The starting design was an antibody Fv directed at a staphylococcal XRE family transcriptional regulator. Everything said here about structure and binding comes from computed predictions, not from measurement.

Target sequence: MNGINDVKKTLQLLLESDITSYQIEKETRVSRAKIGRLRNGKNKIEDLTLDTAEKLYNYQKELEKDESKD

Starting design: VH: EVQLVESGGGLVQPGGSLRLSCAASGFTSSKYAIHWVRQAPGKGLEWVAVVSSDGSEINYADSVKGRFTISADTSKNTAYLQMNSLRAEDTAVYYCSRSRLHVITRLDYWGQGTLVTVSS VL: DIQMTQSPSSLSASVGDRVTITCRASQDIEYALAWYQQKPGKAPKLLIYSASKLQSGVPSRFSGSRSGTDFTLTISSLQPEDFATYYCQQLDAEEFVVTFGQGTKVEIK

Backbone model:
Amino acid sequence: MNGINDVKKTLQLLLESDITSYQIEKETRVSRAKIGRLRNGKNKIEDLTLDTAEKLYNYQKELEKDESKD
Amino acid sequence: EVQLVESGGGLVQPGGSLRLSCAASGFTSSKYAIHWVRQAPGKGLEWVAVVSSDGSEINYADSVKGRFTISADTSKNTAYLQMNSLRAEDTAVYYCSRSRLHVITRLDYWGQGTLVTVSS
Amino acid sequence: DIQMTQSPSSLSASVGDRVTITCRASQDIEYALAWYQQKPGKAPKLLIYSASKLQSGVPSRFSGSRSGTDFTLTISSLQPEDFATYYCQQLDAEEFVVTFGQGTKVEIK
């Protein structure tokens, strides 16, 4: 239950970031078209497959880990 | 603390060459990029070039392509800008700045700048 | 090639005024826009990233917003230390190219 909220919050941080959909695709292999639809509100985080959500989640967690080092 | 220190600026004649250095310290992330941004006297900021910390991603502004070469030395945490065929319009303060590789639009740390003067 | 059109090029204002500076991108850049402040003789300082997120240590009187390809920096109540030149900056990630707006000089009236 709290784990699902953590996933949603984490993905929302990535979607609201200044990382372009091109860069996200390059690092996660999630298509930039899919990222674009999430950012424009045409698709919802809740409707992602677990595989897609995991790829995006792990990427955002890597970014957070690197930021904490600085 | 994060620090960026530029060096290598000076006076050079048109057609000459100069090499700038950007020594970075205070961070251990291997996923960052170093940018050179210049500012001619009384003018705005002009982005010049970028190199990823591993040297694998490089690009240049059109105004310097073919004349400038950016590189990174990961062992020294230092980026270099080799400037060849210098012109009067290359006269500027040259800043280096850091971004994380994935957020290149976020230049969060800047050096103090080094002055390059190209004059006869 | 993405062009950034920053306006105005200069403005005069008094302490306490609300100041608004605009950048327009020639094509969609999503949230990949930052705002910088630069005082004479100093390096630029990051104020806003991701179009609207405030950098750590920056006063809350600074804010940023996005409407499509139009981006706005707002200073809600101008302070004496805010007289400076402001730049927007974007990334074209496909071309791996960074572009600054031409700057807006904010001067004391």

Numbering runs sequentially along each chain. Binder residues are marked HC (heavy chain) or LC (light chain), and unmarked residues belong to the target.

CDR-H3 lay against an acidic part of the target. HC R98 and HC R100 formed salt bridges with D70, and HC R106 with D18 and E67. HC H102 hydrogen-bonded to Q23 and Y59, HC V103 rested on I19, and HC T105 hydrogen-bonded to D18. The light chain covered the stretch from D18 to Y22, while LC E30 and LC E94 paired with the target's R39 and R32. In CDR-H2, HC E57 paired with K26.

## Design 1

The substitutions HC V103->L and HC R106->S were predicted to diminish binding. Leucine added bulk where valine had met I19, and serine gave up the charge that had engaged D18 and E67. The variant could not be placed reliably, so neither explanation could be checked.

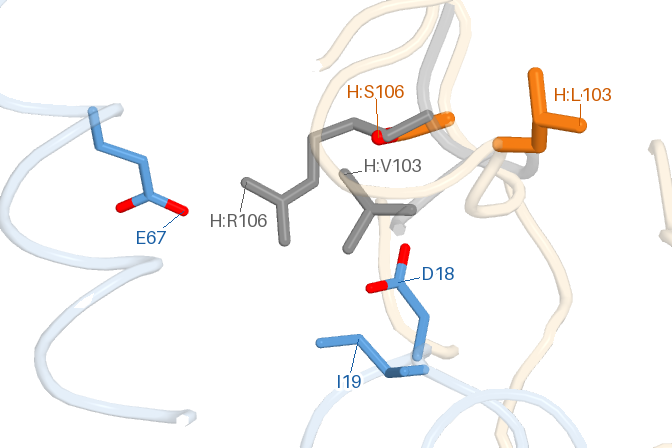
HC V103->L and HC R106->S overlaid on the earlier pose near D18, I19 and E67, with old side chains gray, new ones orange and target residues blue. Here and below, any dashes link polar atoms that lie close in one sampled model; the text follows the consensus of the predictions, so the two can differ.

## Design 2

With HC K31->Y and HC R98->S, the Fv was less likely to bind, by the model. The lysine had only grazed E62 and D66, whereas the arginine had paired with D70. No dependable pose emerged, but removing two positive charges beside an acidic helix was a plausible cause.

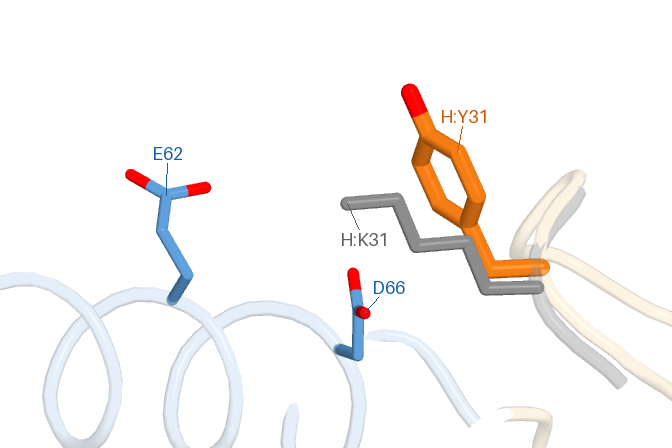
HC K31->Y beside target E62 and D66.

## Design 3

LC E30->Y and LC A93->F were predicted to destabilize the complex. The glutamate had bonded to S21 and R39, and the alanine had sat against T20 and Y22. Two aromatic rings may have crowded this patch, though the new arrangement was uncertain.

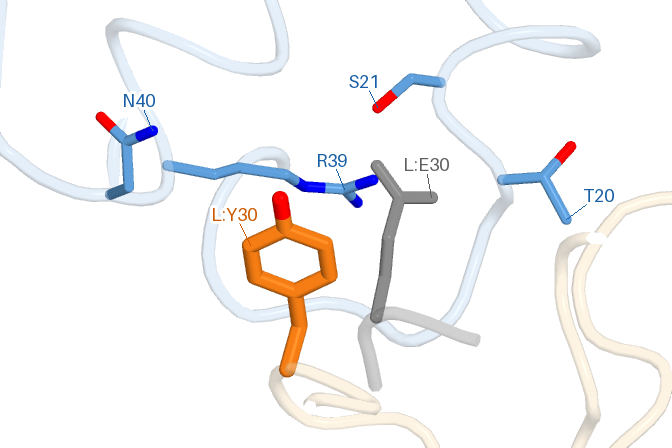
LC E30->Y with target T20, S21, R39 and N40.

## Design 4

Combining HC H102->V with LC Y31->E was predicted to be very harmful, and left the binding mode unresolved. The histidine had both hydrogen-bonded to Q23 and Y59 and lain against E27, Y59 and L63, a double role that valine cannot fill. The glutamate also introduced a negative charge near D18.

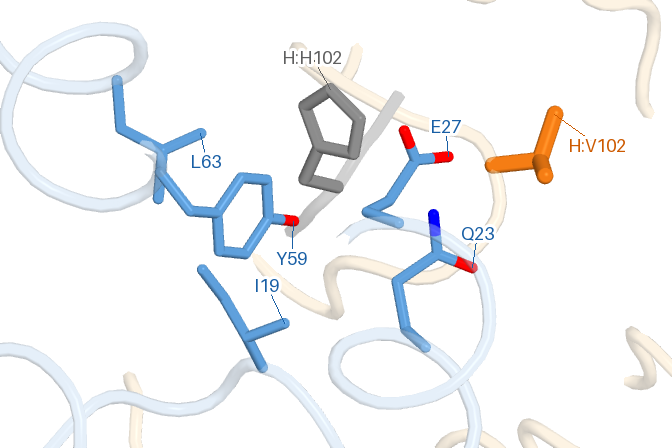
HC H102->V overlaid on the earlier pose among I19, Q23, E27, Y59 and L63.

## Design 5

HC T105->R, LC Y31->W and LC K53->L together lowered predicted binding. The threonine had bonded to D18, while the two light-chain residues had only brushed the region around S17. The larger side chains may have fitted poorly, but without a trustworthy structure the cause stayed open.

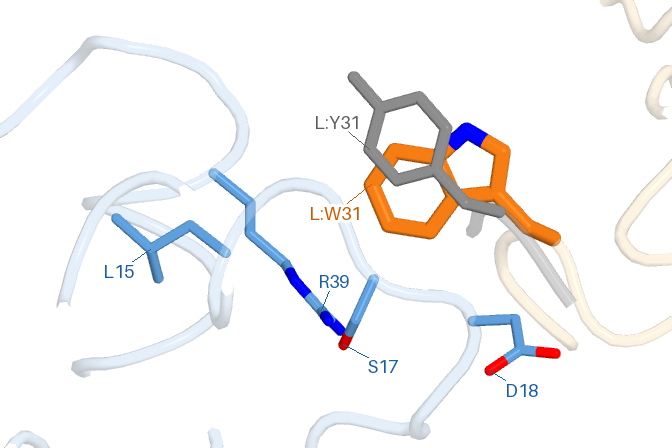
LC Y31->W near target L15, S17, D18 and R39.

## Design 6

HC S29->T, HC H102->L and LC E30->L made the Fv much less likely to bind, by the model, and no clear pose formed. The serine had been marginal to D66, but the leucines replaced polar partners of Q23, Y59, S21 and R39. Both designs with an aliphatic HC 102 thus fared badly, suggesting a role for the histidine, although neither changed it alone. The starting design remained the current lead.

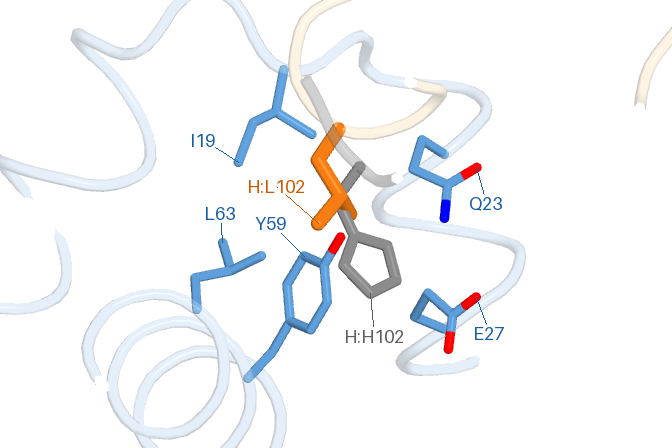
HC H102->L among target I19, Q23, E27, Y59 and L63.

## Design 7

HC V103->S and LC E95->R were predicted to boost binding, and this design became the current lead. Serine traded nonpolar contact with I19 for a hydrogen bond to D18, which lost its salt bridge to HC R106. HC T28 also reached K69 and D70. LC 95 had no lasting contact before or after, but its charge reversal may have suited the acidic surface.

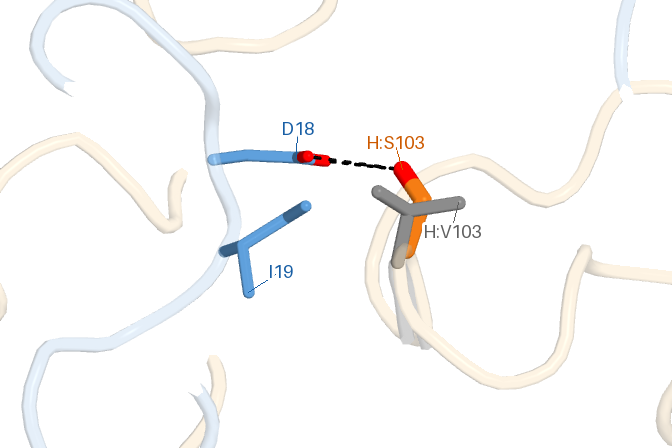
HC V103->S beside target D18 and I19.

## Design 8

HC Y32->R, HC L101->D and HC I104->R were predicted to stabilize the complex, and all three were carried forward. None of the old side chains had held the target steadily. HC R32 now formed a salt bridge with D70 and a hydrogen bond to the D66 backbone, making it the most visible candidate for the gain. HC R104 just reached D18, and HC D101 made no steady contact. LC F96 settled against Y22, while HC T28 let go of K69 and D70.

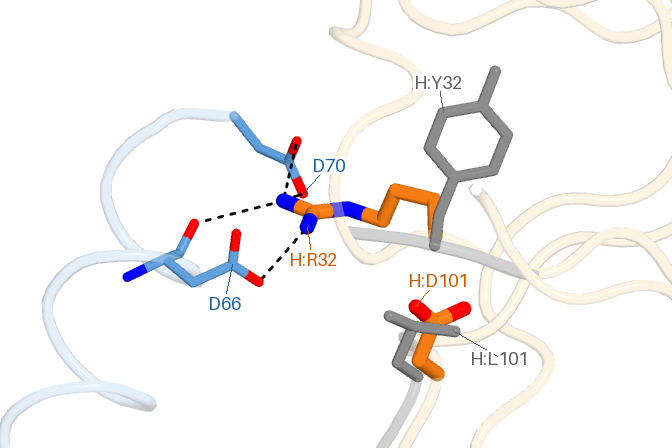
HC Y32->R and HC L101->D with target D66 and D70.

## Design 9

HC R32->Y, HC S103->V and HC T105->F were predicted to be harmful relative to the current lead. Tyrosine could hydrogen-bond to D70 but offered no countercharge. Valine moved against Q23, and both hydrogen bonds from HC 103 and HC 105 to D18 disappeared. The salt bridges from HC R98 to D70 and HC E57 to K26 also broke, although HC R100 gained one with D66.

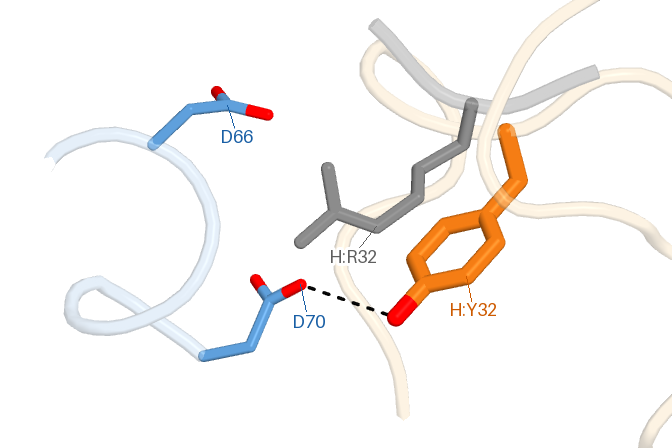
HC R32->Y beside target D66 and D70.

## Design 10

Predicted binding fell with HC F27->H and HC R100->N. HC 27 stayed at the fringe near D70. The arginine had lain along E67 and paired with D70, whereas the shorter, neutral asparagine only skimmed the helix. New bonds from HC S29 to D66 and D70 apparently did not compensate.

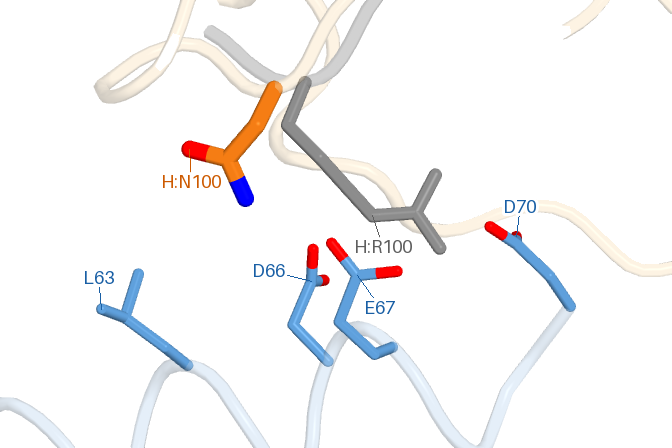
HC R100->N near target L63, D66, E67 and D70.

## Design 11

LC S50->H and LC A93->Q were predicted to destabilize the complex severely. The serine had fitted against S17 and D18, bonding to the D18 backbone. Histidine instead reached L15, E16 and R39, while glutamine stayed on T20 and took up a bond to the D18 backbone. The Fv shifted, and HC R100 and HC E57 lost their salt bridges to D70 and K26. The added bulk probably displaced the wider interface.

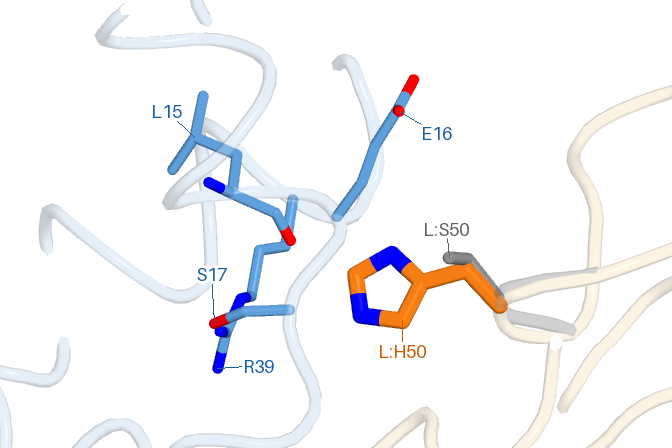
LC S50->H near L15, E16, S17 and R39, with the old binder overlaid on the new pose.

## Design 12

By the model, HC F27->D and HC R32->G left the Fv less likely to bind. Glycine lost the arginine's bonds to D66 and D70, and HC K31 also left D66. The aspartate merely grazed K69. Together the substitutions made CDR-H1 more negative, which probably suited this acidic region poorly.

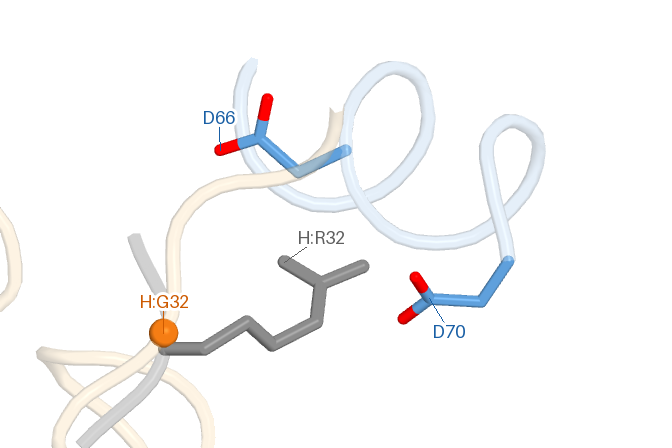
HC R32->G with target D66 and D70.

## Design 13

HC S103->N, HC R106->N and LC A32->K were predicted to diminish binding sharply. They replaced a hydrogen-bond partner of D18, a salt-bridge partner of E67 and a small residue near D18 and T20. Lost charge pairing or crowding by the lysine could have been responsible, but the model gave no firm placement to tell them apart.

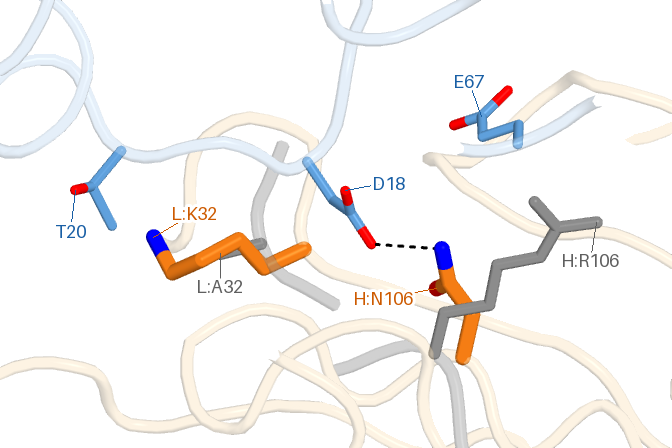
LC A32->K and HC R106->N near target D18, T20 and E67.

## Design 14

The pair HC R98->T and HC R100->V was predicted to be harmful. Both arginines had paired with D70, and neither short, uncharged replacement kept steady contact with the target. HC R32 also lost its bond to the D66 backbone. This again suggested that D70 favored several basic neighbors.

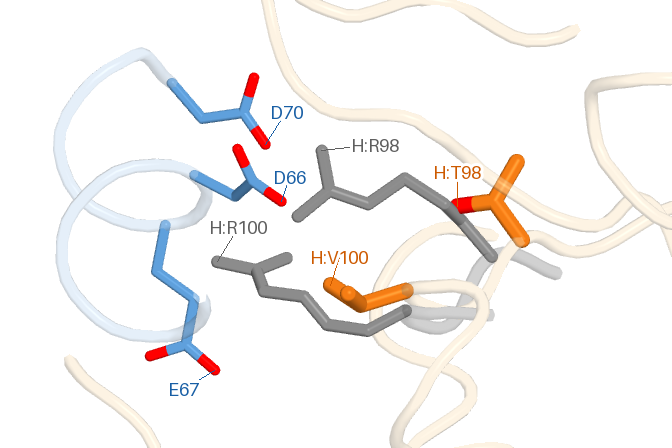
HC R100->V and HC R98->T near target D66, E67 and D70.

## Design 15

LC Y31->I with LC S50->T was far less likely to bind, by the model. In the current lead, the tyrosine ring had covered L15, E16 and R39, but isoleucine only brushed E16 and S17. Threonine stayed against D18 without the backbone hydrogen bond. Across the interface, HC R100 and HC R106 lost their salt bridges to D70 and E67.

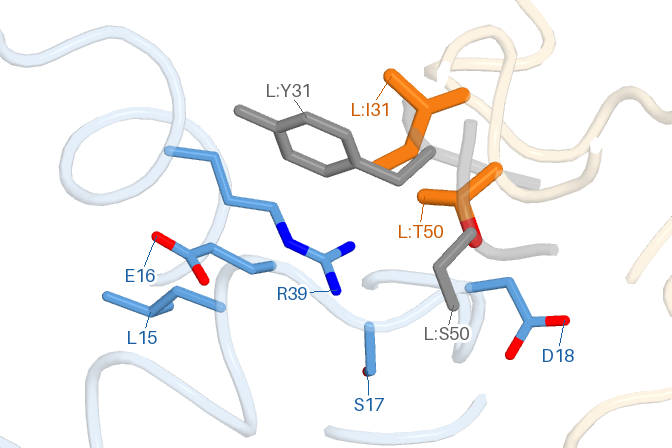
LC Y31->I and LC S50->T with target L15, E16, S17, D18 and R39.

## Design 16

HC R32->Y and HC T105->F were predicted to diminish binding greatly. Tyrosine again met D70 without a salt bridge, phenylalanine lost the bond to D18, and HC R98 released D70. New salt bridges to D18, D66 and E67 apparently did not make up for this. Design 9 differed only by having valine at HC 103 and suffered less, so serine there was not always an advantage.

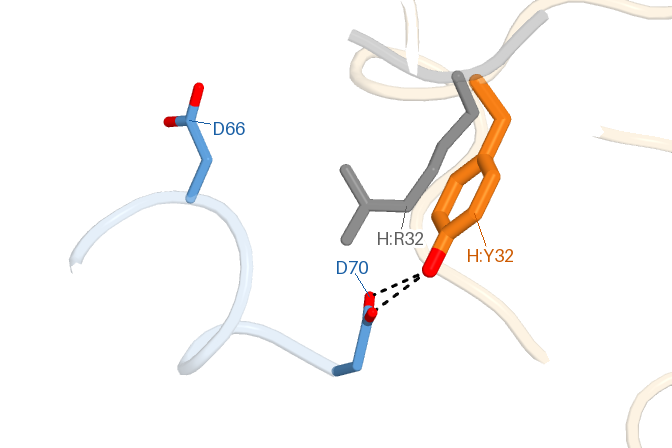
HC R32->Y near target D66 and D70.

## Design 17

LC E30->G and LC S50->T were predicted to be harmless but brought no gain, so the current lead was kept. Glycine gave up the contacts with T20, S21 and R39, and threonine touched S17 without bonding to D18. The contacts did not explain why these losses cost so little. Since design 15 shared the threonine, its large drop more likely came from losing LC Y31.

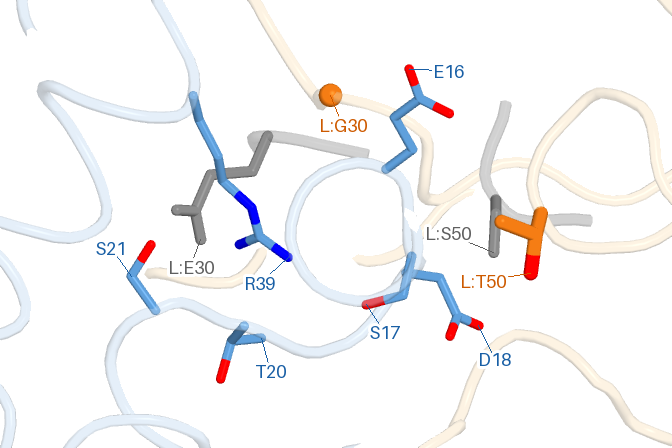
LC S50->T and LC E30->G with target E16, S17, D18, T20, S21 and R39.

## Design 18

HC T105->V and HC L107->F were predicted to boost binding strongly, and both were kept. Valine, similar in size to threonine, gave up the hydrogen bond to D18, and HC 107 had no steady target contact in either form. HC T28 gained hydrogen bonds to D70, while HC R100 lost its salt bridge there and HC H102 loosened its hold on Q23. Direct contacts did not account for the gain, which may have come from a change in how CDR-H3 was supported.

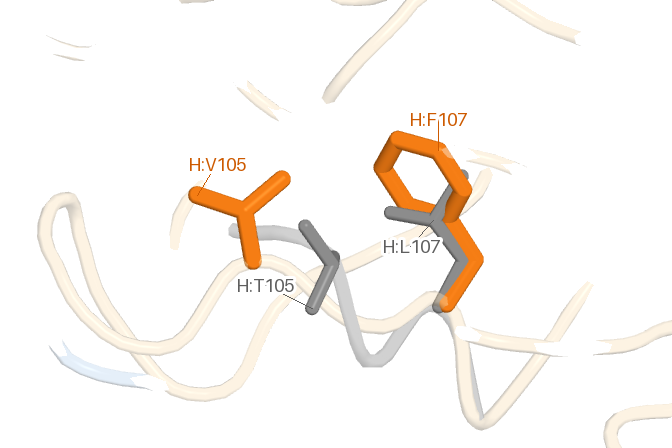
HC T105->V and HC L107->F with the old binder overlaid on the new pose and no target residue close enough to draw.

## Final design

Design 18 was the best overall, with a confidently modelled interface and much stronger predicted binding than the start. It carried HC Y32->R, HC L101->D, HC V103->S, HC I104->R, HC T105->V, HC L107->F and LC E95->R.

Final sequence: VH: EVQLVESGGGLVQPGGSLRLSCAASGFTSSKRAIHWVRQAPGKGLEWVAVVSSDGSEINYADSVKGRFTISADTSKNTAYLQMNSLRAEDTAVYYCSRSRDHSRVRFDYWGQGTLVTVSS VL: DIQMTQSPSSLSASVGDRVTITCRASQDIEYALAWYQQKPGKAPKLLIYSASKLQSGVPSRFSGSRSGTDFTLTISSLQPEDFATYYCQQLDAERFVVTFGQGTKVEIK

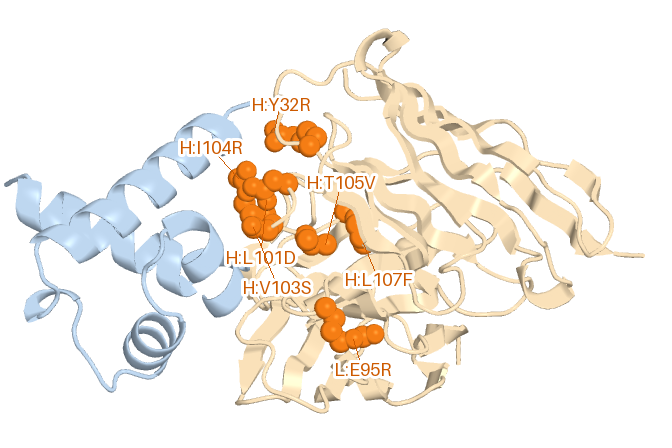
The final complex, with the target pale blue, the binder pale orange and side chains that differ from the start as orange spheres.

## What the target wanted

The predictions favored a basic heavy-chain surface around D66, E67 and D70. In the final model, HC R32 paired with D66 and D70, HC R98 with D70, HC R100 with E67, HC R104 with D66 and E67, and HC R106 with D18 and E67. Small polar residues at HC T28 and HC S29 added hydrogen bonds. Every design that removed one of these arginines fared worse, though always alongside other substitutions.

Elsewhere, the predictions favored keeping histidine at HC 102 near Q23, tyrosine at LC 31, and small side chains at LC 50 and LC 93 against D18, T20 and Y22. The salt bridge from LC E30 to R39 appeared dispensable. Compact valine at HC 105 did well in combination with HC F107. The changes to avoid, by these predictions, were loss of positive charge near D70, aliphatic residues at HC 102, and bulky ones at HC 105, LC 50 or LC 93.